Substitutions in a minibinder against a Flavobacterium inclusion body protein

The target was an inclusion body protein from Flavobacterium: MADVIVTLHVDTSKISEKNVDSCSNFGQEPGISNEDFSTLAKVGDTIIWKGVSSSTPETDIVNITKVHHHSGNNVFKEDNMKGHGHPEKVSAAVKKDTNGNHETYTLFFTVYNGEKKRGGQYHIDPKLAINP

The starting minibinder was: SQLSEEEEAEERRIDRRQRRYGRLLLILVGIAKGKAEEMQKKLEEVEQEMAEDPDAEEDEEMRALKARIRAKLAAAQ

Predicted complex (target, then binder):
């Protein structure tokens, strides 16, 4: 049983609805898109999603507001895991494996430049793969 | 979209909490820029607003940030 940390880095000085993929990353190797980034975990692990500003970490906030994962296998207890805390983070215990498959989920986040909310709710669709 | 009254209230509570966190971070930056007296007043404003907000809750991260601010203000005296 382990905590698997997934950190979304966001250029909060430039992000908009039109450039989410170029203004964010999970620290993956160059050439791997956000949509192809896959988090590896085992049944019994807890995945923790958190966000940070890459451009302005002193004053800007990235909240992970929700993770949505719908599969026929109920990898998590529920399809929608809401963010909590400050900044918001999502924590989810892994219940079932993905039988060797990489499955897409949706990561929702919000951005604040200091006191001001920047834009609405952003999303990206990375992957996960869960071993027994 | 038509949010329920409960959903709208929750979004307002979340936004207020996020704005407070952002204000505290801006206070830290202001102290680092030599504006400690001004930032002391801003910290007092945040504390007053929290005291007047019946939904205000102070999680561990907020408490630690406020303690860090107080320590830096004391060092600037």
């Amino acid at each position: 049983m382990a905590d698997v940390i997934v950190t979304l880095h966001v250029d909060t000085s430039k992000i908009s609805e039109k450039n989410v993929d170029s203004c964010s990353n999970f620290g993956q190797e160059p050439g791997i898109s956000n949509e192809d980034f896959s988090t590896l975990a085992k049944v019994g692990d807890t995945i923790i999603w958190k966000g940070v500003s890459s451009s302005t970490p002193e004053t800007d906030i990235v909240n992970i507001t929700k993770v949505h994962h719908h599969s026929g296998n109920n990898v998590f207890k529920e399809d929608n895991m809401k963010g909590h805390g400050h900044p918001e983070k999502v924590s989810a215990a892994v219940k079932k494996d993905t039988n060797g498959n990489h499955e897409t989920y949706t990561l929702f986040f919000t951005v604040y430049n200091g006191e001001k909310k920047r834009g609405g709710q952003y999303h990206i669709d990375p992957k996960l793969a869960i071993n027994p | 979209s038509q949010l329920s009254e409960e959903e709208e209230a929750e979004e307002r509570r979340i936004d207020r909490r996020q704005r407070r966190y952002g204000r505290l971070l801006l206070i830290l930056v202001g102290i680092a820029k030599g504006k400690a007296e001004e930032m002391q007043k801003k910290l007092e404003e945040v504390e007053q607003e929290m005291a007047e907000d019946p939904d205000a809750e102070e999680d561990e991260e907020m408490r630690a940030l406020k303690a860090r601010i107080r320590a830096k203000l004391a060092a600037a005296q």

No binding experiment stands behind this account: all structures and outcomes were computed predictions.

With Q18N and E57V in place, predicted binding rose sharply over the starting design. In the binder's first helix, Gln18 had hydrogen-bonded to target Asn63 and rested against target Tyr112. The shorter Asn18 kept both contacts and added a hydrogen bond to Tyr112, while binder Tyr21 gained one to the backbone of target His86. Loop position 57 had no steady target contact before or after, so Asn18 seemed the likelier cause, though it was not tested alone. This mutant became the working design.

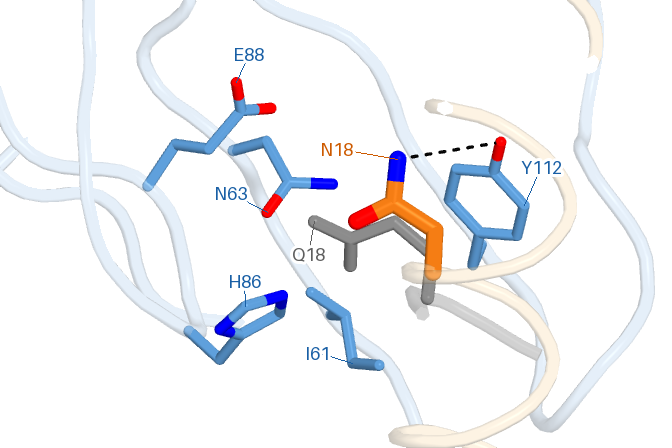
Q18N is shown with the old side chain in gray, the new in orange, and target residues including Asn63 and Tyr112 in blue. Dashes in these pictures mark polar contacts in a single prediction; the text counts only contacts that most of the models share.

The R23L and D59M mutant was predicted to engage the target less strongly than the working design did. Leu23 still touched target Glu115 but could not replace arginine's salt bridge. In the binder's loop, Met59 lay against target Gly85 and His86 without aspartate's hydrogen bond to the histidine. Binder Asn18 also lost its bond to target Tyr112. Nonpolar contact apparently did not repay these polar losses.

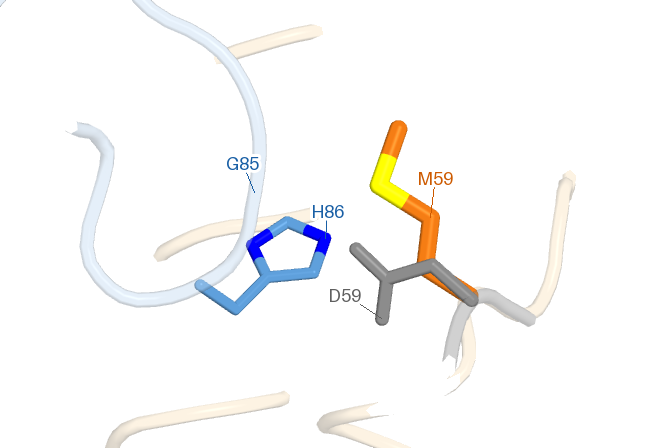
D59M is shown beside target Gly85 and His86.

In terms of modelled binding, D15E with G22T was a large step backward. No reliable pose emerged. In the working design, Asp15 hydrogen-bonded to target Tyr112, and Gly22 grazed target Ile61, Gly114 and Glu115. A longer acid may have misplaced the bond, or branched threonine may have crowded a space that suited glycine.

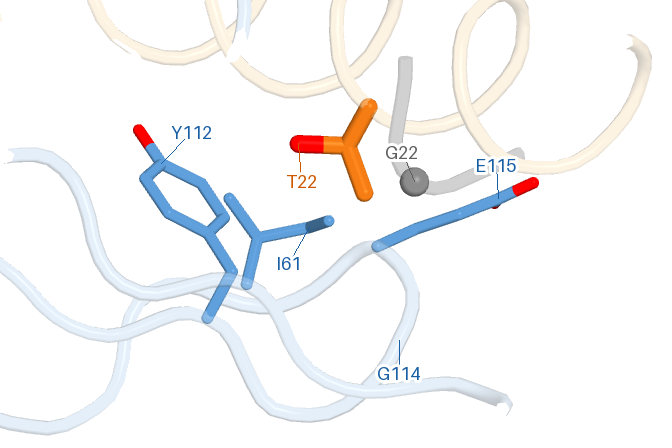
G22T is shown among target Ile61, Tyr112, Gly114 and Glu115.

D59G with E61V left predicted affinity about level, and neither was kept. Gly59 gave up the loop's hold on target His86, and Val61, in the third helix, only brushed that residue. Binder Tyr21 also lost its His86 contacts, and binder Asn18 its bond to target Asn63. The contacts did not explain why these losses cost so little.

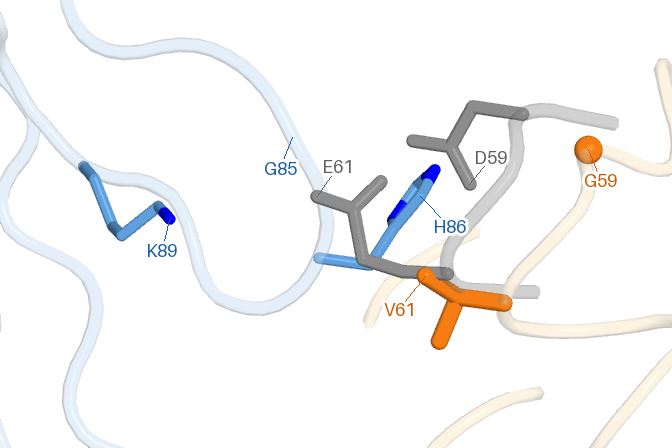
D59G and E61V are shown near target Gly85, His86 and Lys89.

With Y21V and L26R in place, predicted binding fell steeply, and the binder could not be placed with confidence. Its Tyr21 had covered target Ile61, His86 and Pro87, a span that valine could hardly match. Its Leu26 had sat against target Thr59 and Gly114, where a long, charged arginine may have fitted poorly. Either substitution could have been responsible.

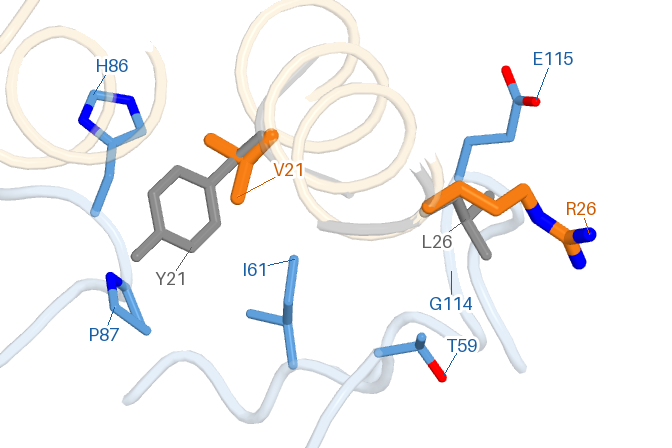
Y21V and L26R are laid onto the earlier pose, near target Thr59, Ile61, His86 and Gly114.

The R23Q and L26F mutant was predicted to bind far more weakly than the working design, with no dependable pose. Neutral glutamine could not reproduce the salt bridge from binder Arg23 to target Glu115. Phenylalanine kept position 26 hydrophobic, but its ring may have been the wrong shape for the surface at target Thr59 and Gly114.

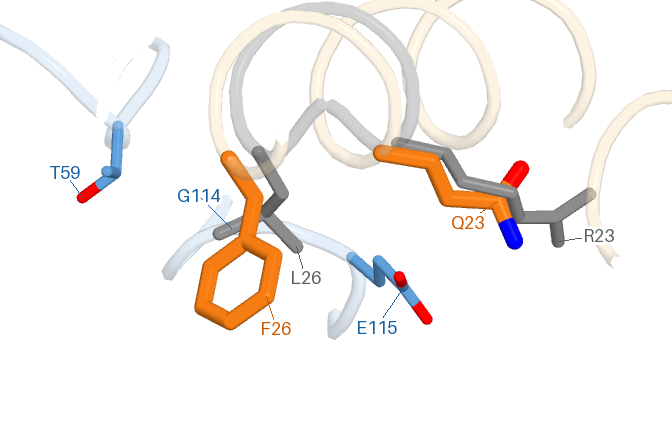
R23Q and L26F are shown with target Thr59, Gly114 and Glu115.

For predicted binding, R23H with D59R was a step backward. His23 made a hydrogen bond to target Glu115 in place of the salt bridge, and Arg59 touched target His86 without bonding to it. Binder Tyr21 lost its bond to the His86 backbone and its contact with target Pro87. Since an earlier mutant had tolerated losing Asp59, the missing salt bridge was a plausible cause.

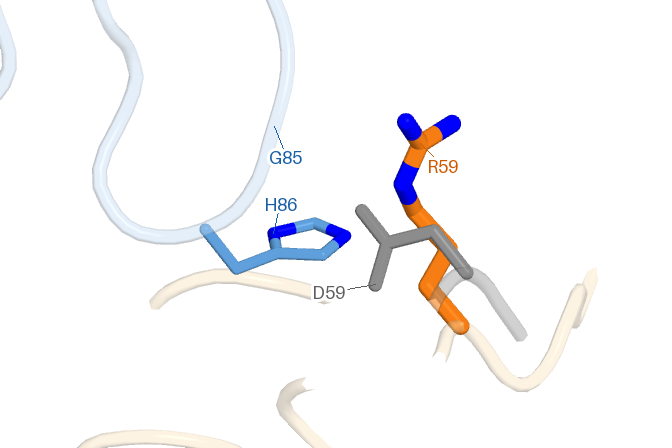
D59R is shown next to target Gly85 and His86.

L25V with L26Q brought a large loss of predicted affinity. Leu25 had nestled against target Thr59 and Ile61, whereas the shorter valine scarcely reached target Glu58 and Thr59. Polar Gln26 kept contact with target Gly114 but left Thr59. New contacts from binder Val29 and Glu61 did not compensate, suggesting that the leucines' hydrophobic cover mattered more.

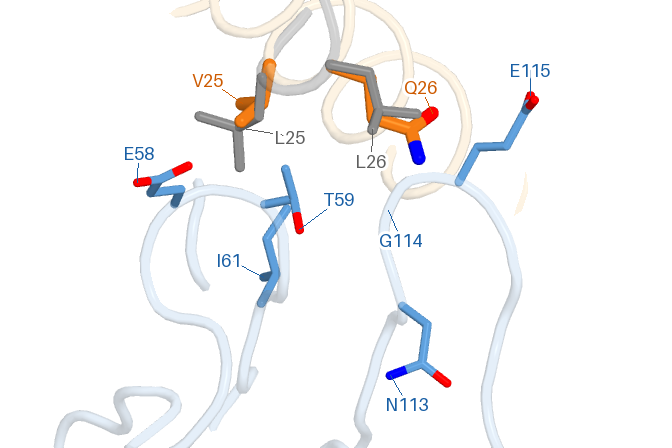
L25V and L26Q are shown with target Glu58, Thr59, Ile61 and Gly114.

With D15A and E61L in place, computed binding dropped sharply, leaving no trustworthy pose. Alanine could not make the hydrogen bond from binder Asp15 to target Tyr112, and leucine replaced a glutamate that had leaned on target His86. Binder position 61 had already accepted valine, so suspicion fell mainly on D15A.

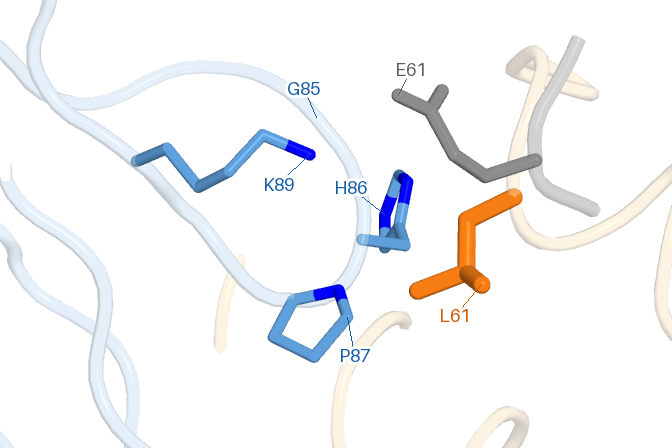
E61L is laid onto the earlier pose beside target Gly85, His86, Pro87 and Lys89.

The D15I and L25A mutant was expected to engage the target far less strongly than the working design did, and its placement was uncertain. Ile15 had no polar side-chain group to offer target Tyr112, while Ala25 lacked most of the surface that leucine had presented to target Thr59 and Ile61. The first helix probably lost support at both places.

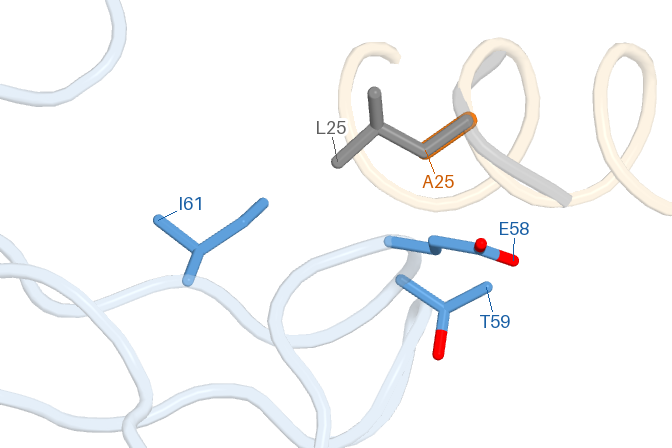
L25A is laid onto the earlier pose near target Glu58, Thr59 and Ile61.

In terms of predicted binding, R19L with R23N was a major setback, with no convincing pose. Both binder arginines had met target Glu115, Arg19 by simple contact and Arg23 through a salt bridge. Removing both positive charges probably left this acidic residue without a suitable partner.

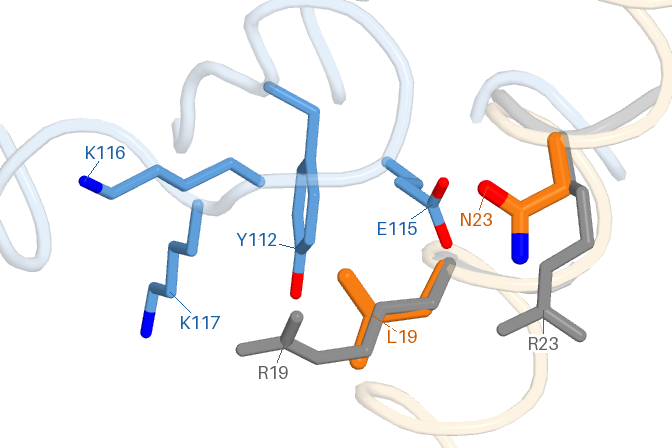
R19L and R23N are laid onto the earlier pose beside target Tyr112, Glu115, Lys116 and Lys117.

K41Q with E61S gave roughly unchanged predicted affinity, so the working design stood. Position 41, in the binder's second helix, made no lasting target contact with either side chain. Ser61 added a hydrogen bond to the backbone of target His86, but binder Tyr21 lost its own bond there and its contact with target Pro87, perhaps an even trade.

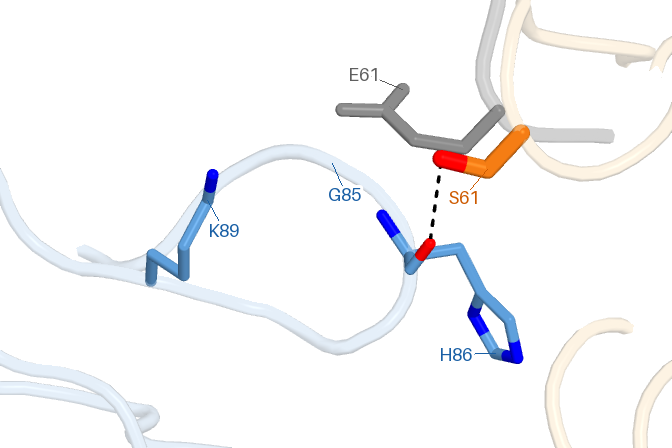
E61S is shown with target Gly85, His86 and Lys89.

With R17G and E61S in place, predicted binding rose greatly. Position 17 only grazed target His86, whether arginine or glycine. Binder Ser61 and Asp59 now both bonded to the His86 backbone, and binder Leu26 reached target Glu115. Binder Asn18 exchanged its hydrogen bonds to target Asn63 and Tyr112 for one to Glu88. Because E61S had brought no gain alongside K41Q, removing the bulky arginine may have let the binder settle differently, possibly with help from the serine. Both substitutions joined Q18N and E57V in the working design.

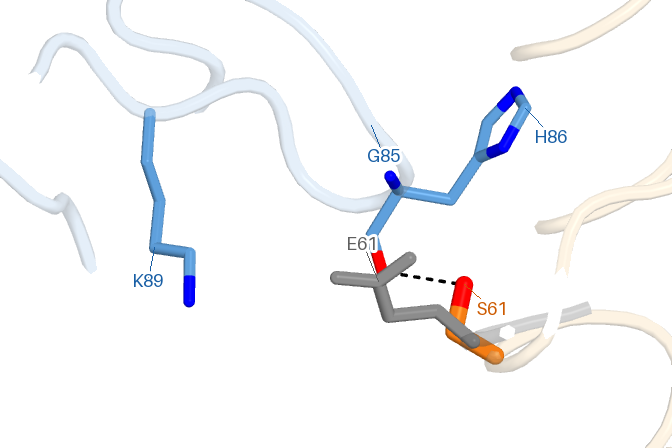
E61S is shown in this mutant beside target Gly85, His86 and Lys89.

The S61A and M62I mutant was predicted to engage the target about as strongly as the new working design did, and was not carried forward. Ala61 touched target His86 without serine's hydrogen bond, and Ile62 lay against it as methionine had. Binder Asp59 lost some of its hold on His86, while binder Asn18 regained its bond to target Asn63, which may have balanced the losses.

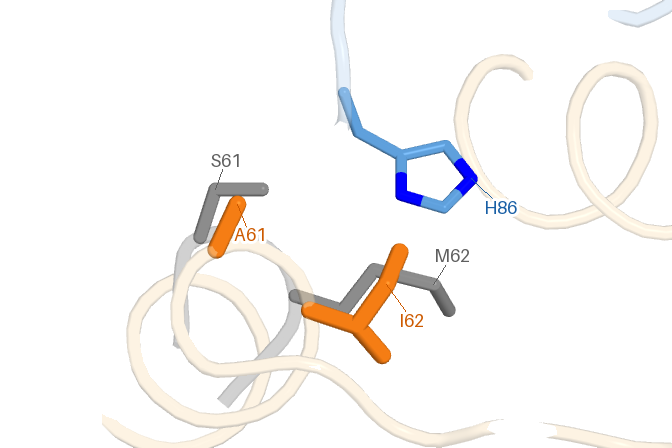
S61A and M62I are shown around target His86.

For modelled binding, R19F with L26F was a long step backward. Phe19 rested on target Glu115 but lacked arginine's hydrogen bond to its backbone. Phe26 also touched Glu115, having lost leucine's contacts with target Thr59 and Gly114. The bonds from binder Asp15 to target Tyr112 and from binder Asp59 to the target His86 side chain disappeared too, suggesting that the rings disturbed the wider fit.

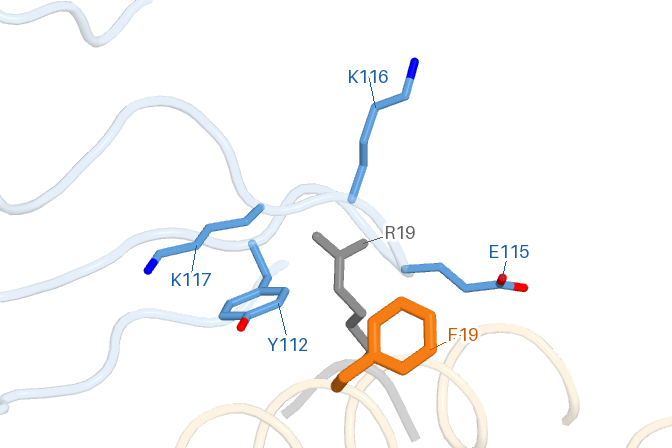
R19F is shown near target Tyr112, Glu115, Lys116 and Lys117.

D15E with R19F produced a large drop in predicted affinity. Glu15 kept aspartate's charge but lost the hydrogen bond to target Tyr112, merely skimming it and target Lys117. Phe19 again made no bond to the backbone of target Glu115. Length seemed to matter at binder position 15, although the two effects could not be separated.

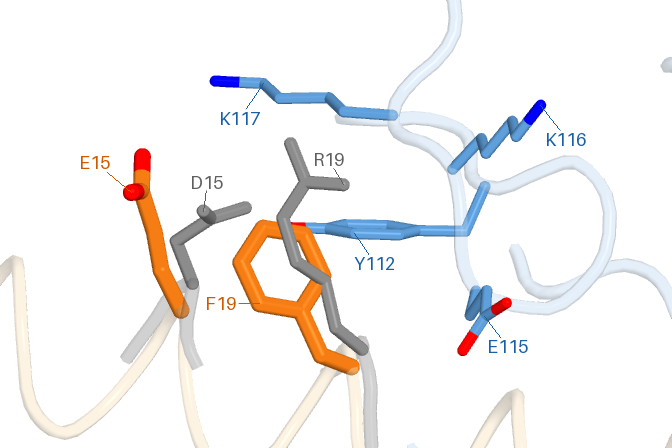
D15E and R19F are shown with target Tyr112, Glu115, Lys116 and Lys117.

With R23E and M62D in place, predicted binding fell heavily and the binder shifted on the target. Glu23 hardly touched target Glu115, consistent with repulsion replacing the salt bridge. Asp62 formed a hydrogen bond to target His86, but binder Asp59 lost its side-chain contacts with that histidine, and binder Arg19 lost its bond to the Glu115 backbone.

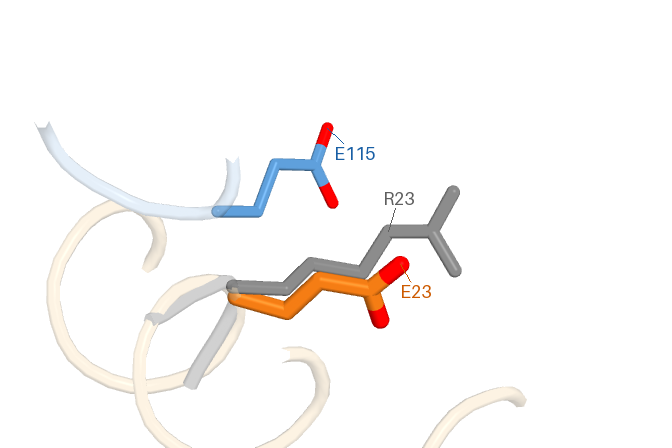
R23E is shown beside target Glu115.

The G17Q and L26D mutant was predicted to bind much less strongly than the working design, and no pose was credible. Asp26 put a negative charge where leucine had met target Thr59, Gly114 and the acidic Glu115, a likely mismatch. Restoring a side chain at binder position 17, near target His86, may have added to the cost.

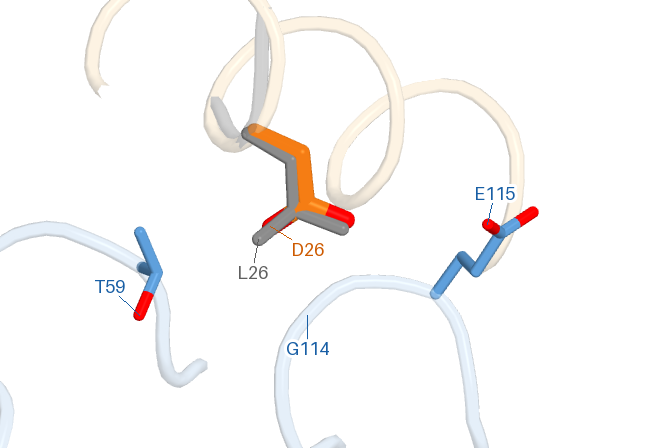
L26D is laid onto the earlier pose with target Thr59, Gly114 and Glu115.

In terms of computed binding, N18L with R19Y was a large step down, again without a reliable pose. Leucine could not supply the hydrogen bond from binder Asn18 to target Glu88. Tyrosine lacked the charge and flexibility of binder Arg19, which had bonded to the backbone of target Glu115. Either loss could have loosened the first helix's hold.

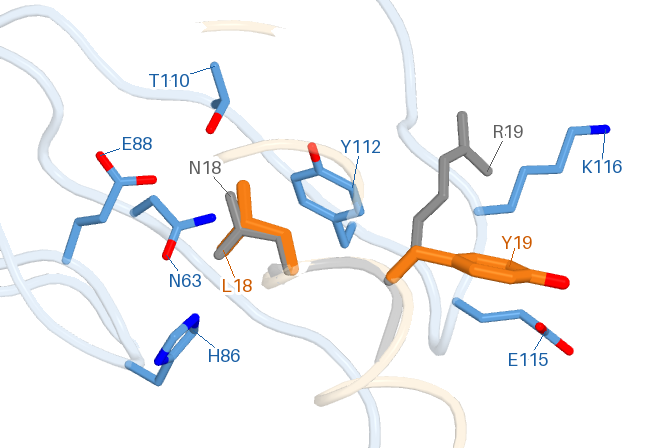
N18L and R19Y are laid onto the earlier pose near target Asn63, Glu88, Tyr112 and Glu115.

The best design overall carried R17G, Q18N, E57V and E61S, had a confidently modelled interface, and was predicted to bind far better than the start: SQLSEEEEAEERRIDRGNRRYGRLLLILVGIAKGKAEEMQKKLEEVEQEMAEDPDAVEDESMRALKARIRAKLAAAQ

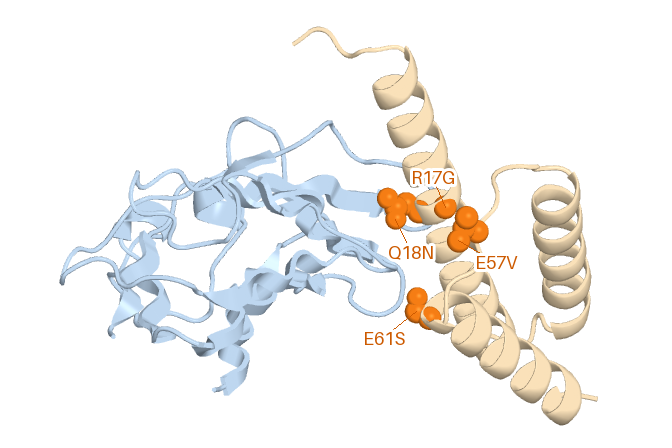
The final complex is shown with the target in pale blue, the binder in pale orange, and side chains that differ from the start as orange spheres.

The predictions favored a first helix that combined a hydrophobic patch with well-placed polar groups, though paired substitutions made each single-position preference an inference. Binder Tyr21 spread its ring across target Ile61, His86 and Pro87, while binder Leu25, Leu26 and Val29 covered the area around target Thr59. Short polar side chains suited binder positions 15 and 18, with aspartate bonding to target Tyr112 and asparagine to target Glu88. Arginines at binder positions 19 and 23 met the backbone and charge of target Glu115. Around target His86, the favored arrangement had glycine at binder position 17, with Asp59, Ser61 and Met62 making contact, although those last three tolerated some replacement.

The predictions argued against lengthening Asp15 or making it nonpolar, removing or reversing the positive charges facing target Glu115, shrinking Tyr21 or Leu25, and replacing Leu26 with a charged, polar or aromatic residue. More tentatively, they favored keeping binder position 18 polar and leaving position 22 as glycine.